User: The target is the ribosomal subunit interface protein from Burkholderiaceae.

Target sequence: MRRTISDWTFRIMVEIQFENLPQSDAIEAAVNRFVMRLEATLCETTRCRVSVAADASRPVSGGPFFVHIEVDTPEKDLVSDEVSDIDVCVALLNAFHDMQTRARAHMRNERVALSACDRTLAGYRPRA

Starting nanobody, numbered sequentially: EVQLVESGGGLVQAGGSLRLSCVASGILTDDDIMAWYRQPPGNERDWVATIFDDFIDYADSVKGRFTVSRDNAKNTLYLQMNSLEPEDTATYYCWDYDDDIWGQGTLVTVSS

A model of the two together, with the target as the first chain:
């Protein structure tokens, strides 16, 4: 019985780095859920790197927290602005929303380019 | 297109309770990422709570007093607000992450 593609291979490698705060299963779960939505938007990605950092002078107890996201696509890397908030959940939410917006814009541009390429591939692909 | 409509706001005394509703025009499931935000008069919009699947989180200022929940059969997101304080006075908005849409907001005024 063939497994689904998502069970077979990683569609995307998710790397989460925690700086100046302890690793958190809750944060990792939230990141994975946001990344699934990015993966659904992007045709092909290989890596999503998420950095979650606390202010070194105020570890653990009240932020601000800083979130930065990088996503590799075949055409170019997408990079979020660094987002900060006193609440780590808000920093995550806003950073991923920014990245989702960038992903949608990227795919709009690629659909236009792919449509032009599709006409070429469908009718005129040479067989050298 | 999904539309969101908040209701349940009003005037309440400090220490009172209100339940806000956000009705979605589309189908809500546990996979939907939904949030409540609020905008105090003359201030920026502040995050209140997020819910998706089993993940629920609250701003520190409302933890223990506010509870977010959803009823997927009614396509409705709720915010139960207890022990209200004058600082909770704001227009409350629900937000859908995937469609990036906001409701019109519902005003909550907490008198001292």
């Amino acid at each position: 019985m063939r497994r689904t593609i998502s069970d077979w291979t990683f569609r995307i490698m998710v790397e989460i780095q925690f700086e100046n705060l302890p690793q958190s299963d809750a944060i990792e779960a939230a990141v994975n859920r946001f990344v699934m939505r990015l993966e659904a938007t992007l045709c092909e990605t290989t890596r999503c790197r998420v950095s979650v950092a606390a202010d070194a002078s105020r570890p653990v107890s009240g932020g601000p927290f800083f979130v930065h996201i990088e996503v590799d696509t075949p055409e170019k890397d997408l990079v979020s602005d660094e987002v900060s908030d006193i609440d780590v959940c808000v920093a995550l939410l806003n950073a991923f929303h920014d990245m989702q917006t960038r992903a949608r814009a990227h795919m709009r541009n690629e659909r236009v380019a792919l449509s032009a390429c599709d006409r070429t591939l469908a009718g005129y692909r040479p067989r050298a | 297109e999904v539309q969101l409509v908040e209701s349940g706001g009003g005037l309440v005394q400090a220490g009172g309770s209100l339940r806000l509703s956000c009705v979605a025009s589309g189908i809500l499931t546990d996979d939907d990422i939904m949030a409540w935000y609020r905008q105090p008069p003359g201030n920026e919009r502040d995050w209140v709570a997020t819910i998706f699947d089993d993940f629920i989180d609250y701003a520190d200022s409302v933890k223990g007093r506010f509870t977010v929940s959803r009823d997927n059969a009614k396509n409705t997101l709720y915010l139960q607000m207890n022990s209200l304080e004058p600082e909770d006075t704001a227009t409350y908005y629900c937000w859908d992450y995937d469609d990036d849409i906001w409701g019109q907001g519902t005003l909550v005024t907490v008198s001292s």

All structures and outcomes here are computed predictions about the interface, not measurements.

The first trial is Y to A at binder position 97, in CDR3. What happens?

Model: Y97 lies against target F34, R37, L93, F96 and H97, and hydrogen bonds to the F96 backbone. The replacement is predicted to be severely damaging. No reliable pose emerges, probably because a methyl group cannot fill the ring's space.

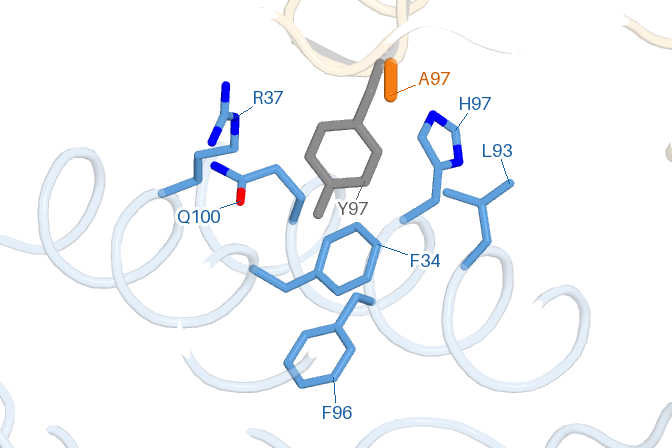
Y to A at 97, overlaid on the earlier pose near target F34, L93 and F96, with the old side chain gray, the new orange and the target blue. In every panel, a dashed line is a polar contact in that particular model; the description keeps to bonds found in a majority of the models.

User: What about D to H at position 100, also in CDR3?

Model: D100 touches target H97 and hydrogen bonds to it. The variant is far less likely to bind, by the model. Its placement is uncertain, and the bulkier ring may be unable to reproduce that bond.

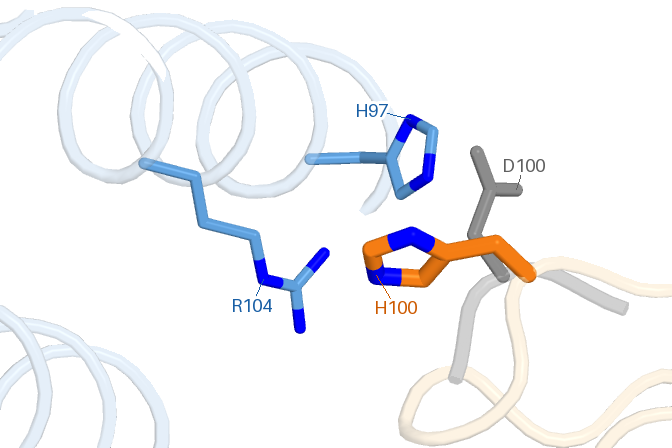
D to H at 100, overlaid on the earlier pose near target H97 and R104.

User: And Y to T at position 97?

Model: This removes the ring spanning target F34 to H97, for a large predicted loss. Again no dependable pose appears, and threonine is presumably too short.

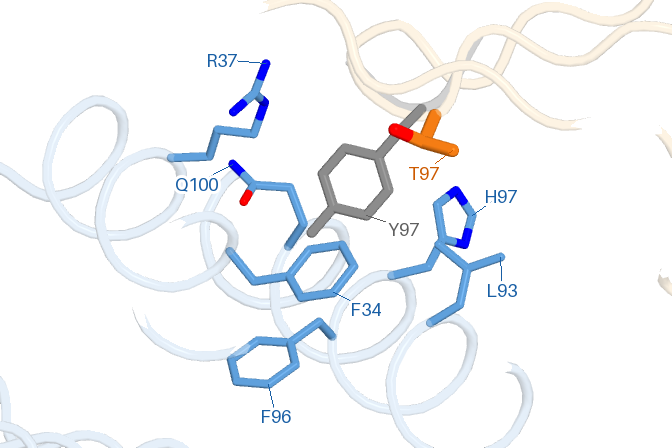
Y to T at 97, overlaid on the earlier pose near target F34, L93 and F96.

User: How does F to I at position 52, in CDR2, fare?

Model: F52 rests against target A30 and R33. The replacement is predicted to boost binding greatly, and it enters the working design. I52 meets target R33 and F34, although binder Y37 loses target L93. A compact, branched side chain probably fits this helix face better than a ring.

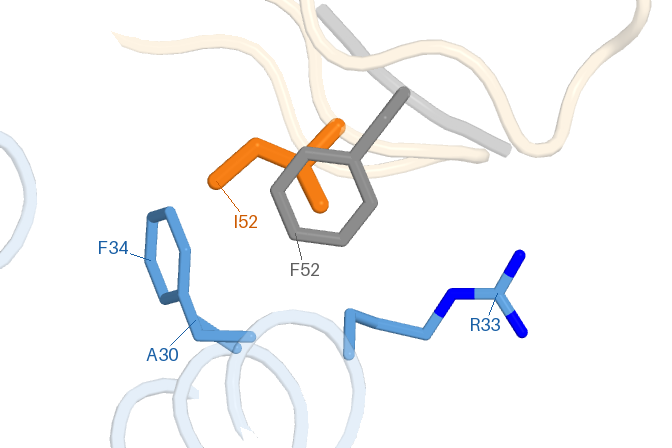
F to I at 52, with target A30, R33 and F34.

User: Next are D to P at position 31 in CDR1, with T to L at 50 and D to G at 53 in CDR2.

Model: D31 forms a salt bridge with target R33 and a backbone hydrogen bond to R37. T50 touches target C89, and D53 touches R33. The set is predicted to be beneficial, and all three are carried forward.

P31 has no lasting contact and G53 only grazes target R33, but binder D30 now pairs with R37, and D32 with both arginines. L50 reaches target L93 as well as C89. Binder W47 leaves C89, and binder D60 no longer sits near the like charge of target D87. Better charge pairing and nonpolar contact may both help, but no single replacement can take the credit.

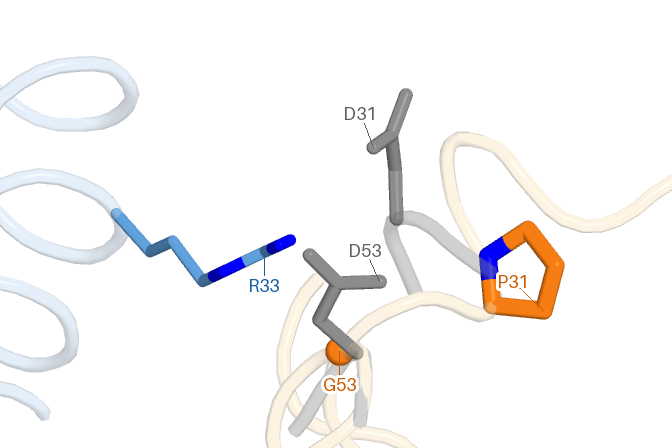
D to P at 31 and D to G at 53 near target R33, with the old binder overlaid on the new pose.

User: What does I to W at position 52 do?

Model: In the working design, I52 contacts target A30, R33 and F34. Tryptophan is predicted to be strongly deleterious. It keeps R33 and F34, and binder Y97 gains target Q100, but binder L50 and F55 lose target C89, and D98 loses packing against target R37. The large ring seems to unsettle its neighbors.

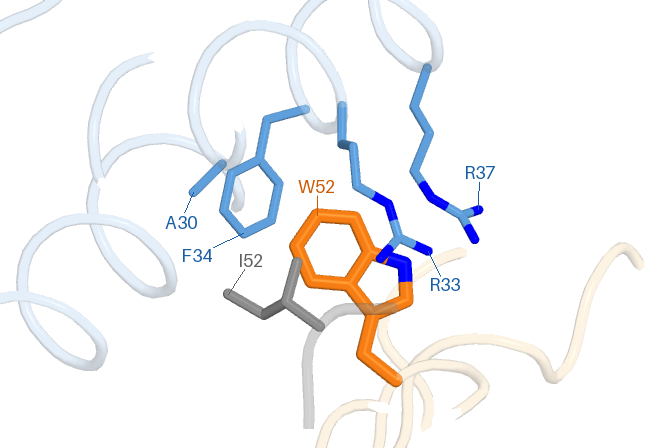
I to W at 52, with target A30, R33, F34 and R37.

User: And D to E at position 98, in CDR3?

Model: D98 has a salt bridge to target R37 and a backbone hydrogen bond to R104. The replacement is predicted to be neutral and is not kept. E98 forms salt bridges with both, while binder D32 and I33 lose their contacts with R37 and D30 packs against it. These changes may cancel out.

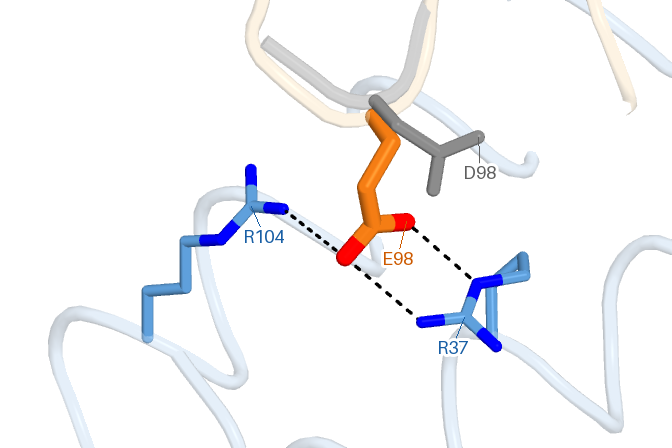
D to E at 98, with target R37 and R104.

User: What about G to D at position 53, Y to E at 58 in CDR2, and D to N at 100?

Model: G53 skims target R33, Y58 skims D87, and D100 bonds to H97. Together they give a large predicted loss. D53 pairs with target R33 as binder D32 lets go, E58 remains marginal, and N100 touches H97 without the hydrogen bond. Binder L50 and I52 also lose target C89 and A30, respectively. The missing bond may matter, but the causes cannot be separated.

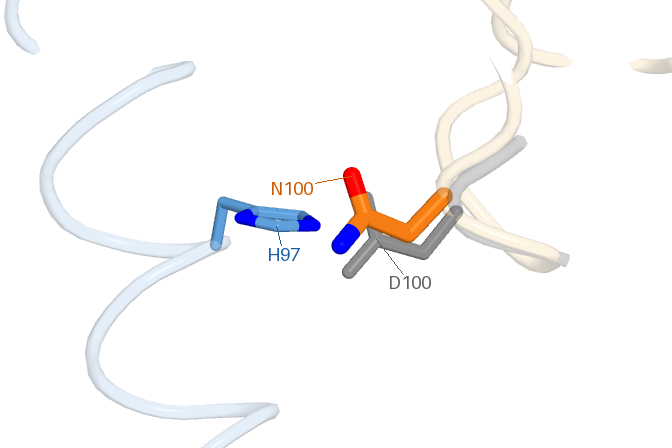
D to N at 100, with target H97.

User: And D to L at position 100?

Model: Here the aspartate bonded to target H97 is the only residue changed. Leucine is predicted to diminish binding. It hardly reaches H97 and has no polar group, which suggests the hydrogen bond is useful.

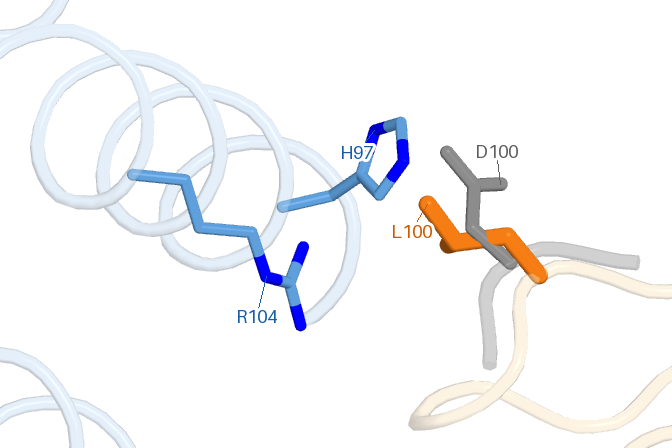
D to L at 100, with target H97 and R104.

User: How about D to L at position 30, in CDR1?

Model: D30 forms a salt bridge with target R37. This variant is less likely to bind, by the model. L30 finds no stable partner, so the charge pair is apparently lost without compensation.

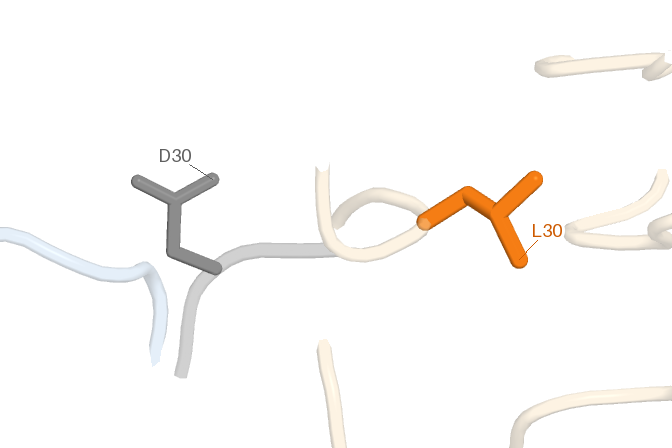
D to L at 30, with the old binder overlaid on the new pose and no target residue close enough to draw.

User: What follows from G to T at position 53?

Model: G53 only brushes target R33. Threonine is predicted to be tolerated, with no real gain, so glycine stays. T53 touches and hydrogen bonds to R33, but binder D32 loses its salt bridge there. As with D53, the two positions seem to compete for one arginine.

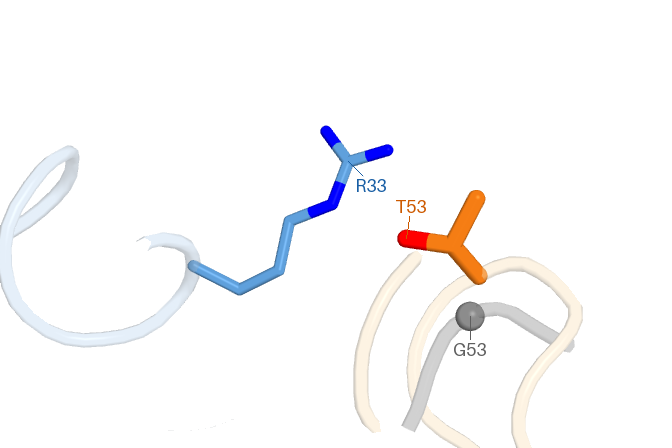
G to T at 53, with target R33.

User: What does Y to T at position 97 do in the current working design?

Model: Y97 still spans target F34, R37, L93, F96 and H97. The replacement is again predicted to be highly damaging. T97 retains only L93, and binder D32 loses its salt bridge to target R37, though D30 packs against that arginine. The earlier gains apparently cannot make up for the ring.

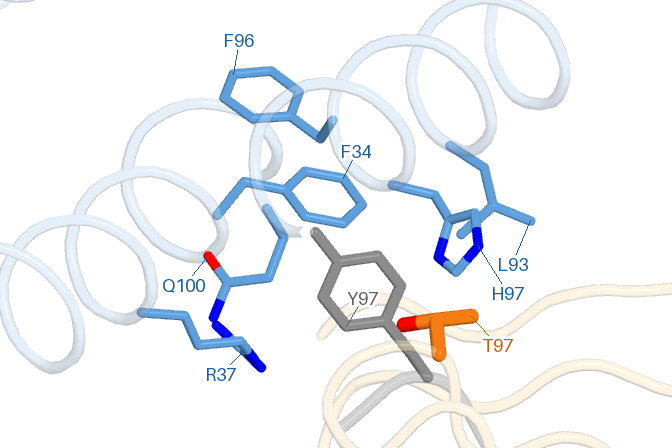
Y to T at 97, with target F34, R37, L93, F96 and H97.

User: Next are L to I at position 50, I to L at 52, and D to P at 100.

Model: L50 touches target C89 and L93, I52 touches A30, R33 and F34, and D100 bonds to H97. Binding is predicted to fall sharply. I50 meets target V90 and L93, L52 meets F34 and C89, and P100 just skims H97 and R104. Either the rearranged packing or the lost hydrogen bond could be responsible.

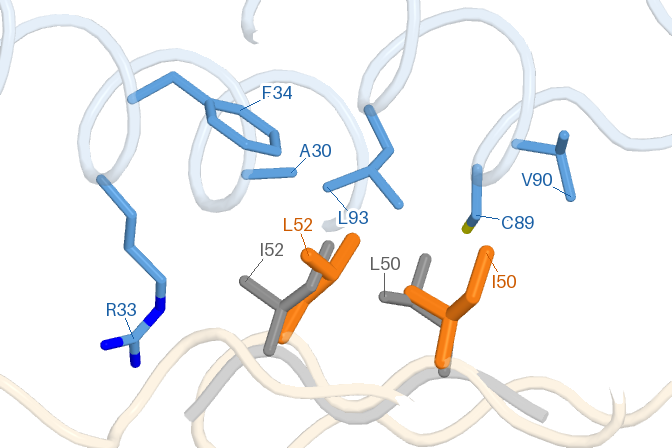
I to L at 52 and L to I at 50, with target A30, R33, F34, C89, V90 and L93.

User: And D to Q at position 30, F to I at 55 in CDR2, and D to Q at 100?

Model: D30 pairs with target R37, F55 touches C89, and D100 bonds to H97. The set is predicted to be neutral and is not adopted. Q30 touches R37 without a salt bridge, I55 moves to target A26, A29 and A30, and Q100 preserves the bond to H97. Binder Y97 loses target L93. Gains and losses may offset each other.

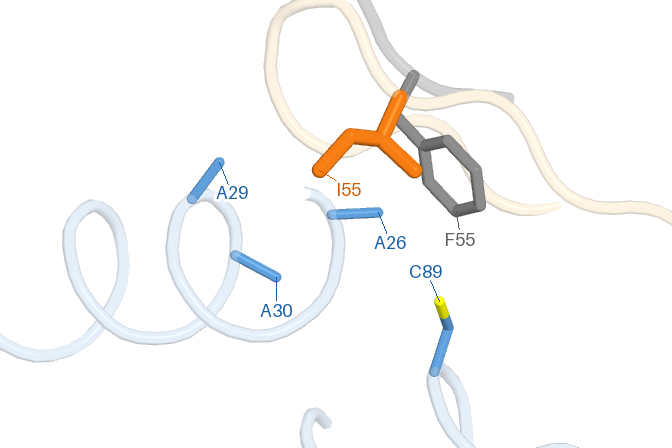
F to I at 55, with target A26, A29, A30 and C89.

User: What about D to A at position 32, in CDR1?

Model: D32 forms salt bridges with target R33 and R37. Alanine is predicted to be deleterious. It scarcely meets R37, and the pose shifts: binder P31 gains a backbone hydrogen bond to R37, while D30 loses its salt bridge and L50 loses target C89. The aspartate probably helps position the loop.

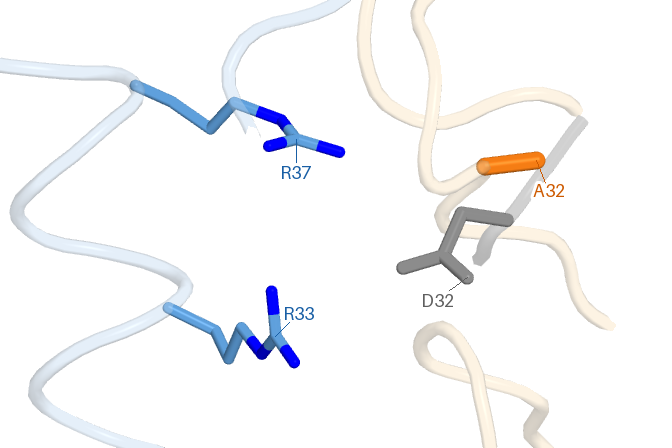
D to A at 32, with target R33 and R37.

User: And F to I at position 55 alone?

Model: F55 leans on target C89. This replacement is predicted to be advantageous and joins the working design. I55 settles against target A26 and A30, whose small side chains likely leave room for a branched nonpolar group. This suggests that the two glutamine replacements together masked its benefit earlier.

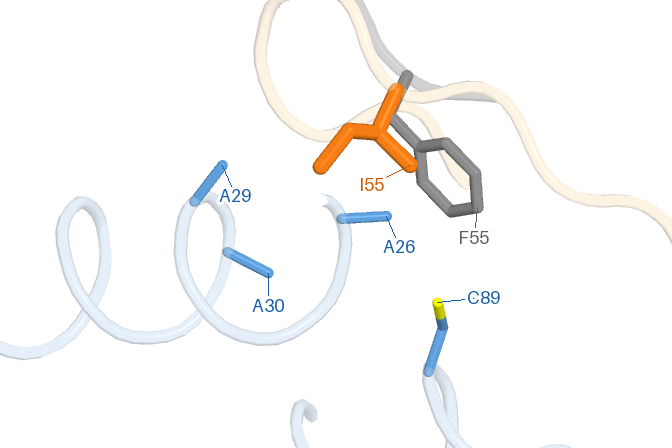
F to I at 55, with target A26, A29, A30 and C89.

User: What happens with D to Y at position 30, I to V at 52, and D to E at 54 in CDR2?

Model: D30 pairs with target R37, I52 touches A30, R33 and F34, and D54 grazes R33. The result is a predicted loss. Y30 lies against R37 without a salt bridge, while V52 and E54 keep their predecessors' partners. The missing charge is a plausible cause, as with L30, but is not isolated here.

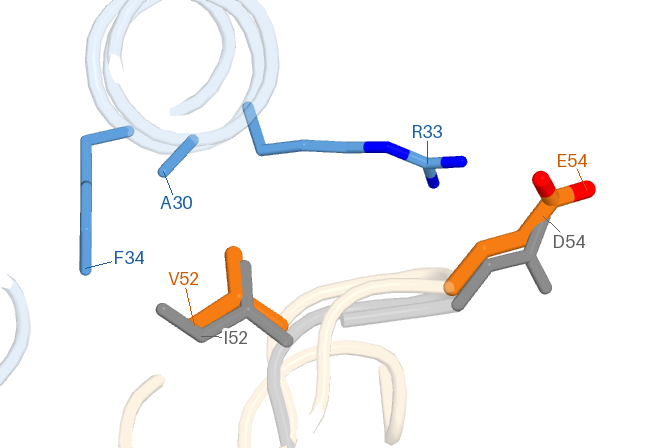
I to V at 52 and D to E at 54, with target A30, R33 and F34.

User: And Y to N at position 97?

Model: Y97 fills the patch around target F34, L93 and F96. Asparagine is predicted to diminish binding greatly. It makes only glancing contact with target R37, L93 and H97, though binder I55 gains target A29. Like alanine and threonine, it is probably too small.

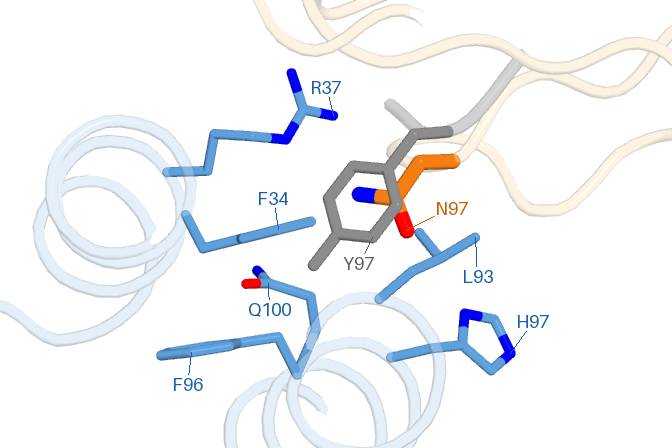
Y to N at 97, with target F34, R37, L93, F96 and H97.

User: What about D to P at position 32, I to R at 52, and Y to A at 58?

Model: D32 pairs with target R33 and R37, I52 touches A30, R33 and F34, and Y58 brushes D87. The variant is much less likely to bind, by the model. No trustworthy pose results, so contacts cannot explain it. Removing an acid and adding an arginine near the target's arginines may cause repulsion.

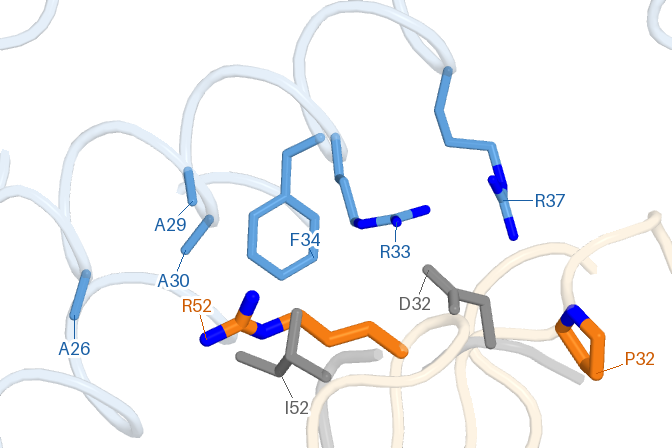
I to R at 52 and D to P at 32, with target A30, R33, F34 and R37.

User: Which design is best overall, and what does this target want?

Model: The best carries P31, L50, I52, G53 and I55. It has a confidently modelled interface and a large predicted gain over the start.

Final sequence: EVQLVESGGGLVQAGGSLRLSCVASGILTDPDIMAWYRQPPGNERDWVALIIGDIIDYADSVKGRFTVSRDNAKNTLYLQMNSLEPEDTATYYCWDYDDDIWGQGTLVTVSS

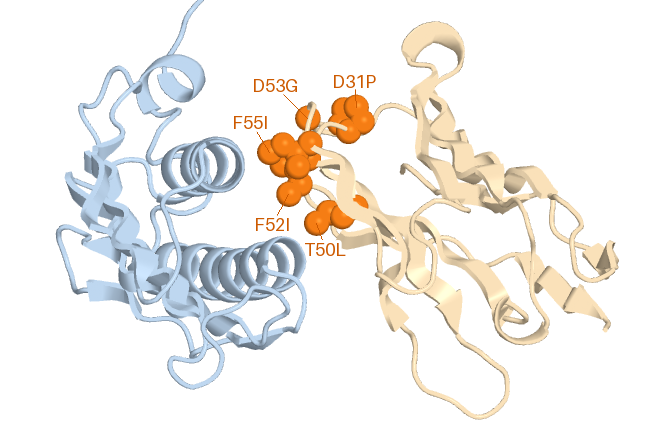
The final complex, with the target pale blue, the binder pale orange and the changed side chains as orange spheres.

The predictions favor tyrosine at binder position 97, covering target F34, L93 and F96, and a hydrogen-bonding residue such as aspartate at 100, facing target H97. They favor acids at binder 30, 32 and 98 for target R33 and R37, with glutamate also tolerated at 98.

Compact nonpolar side chains suit the helix faces: isoleucine at binder 52 and 55 along target A26 to F34, and leucine at 50 against C89 and L93. Binder I33, W47 and W95 also make contact but are untested.

The predictions argue against small residues at binder 97, aromatic rings at 52, histidine or leucine at 100, and removing the charge at 30 or 32. An added polar contact brings little predicted benefit when it displaces an existing salt bridge.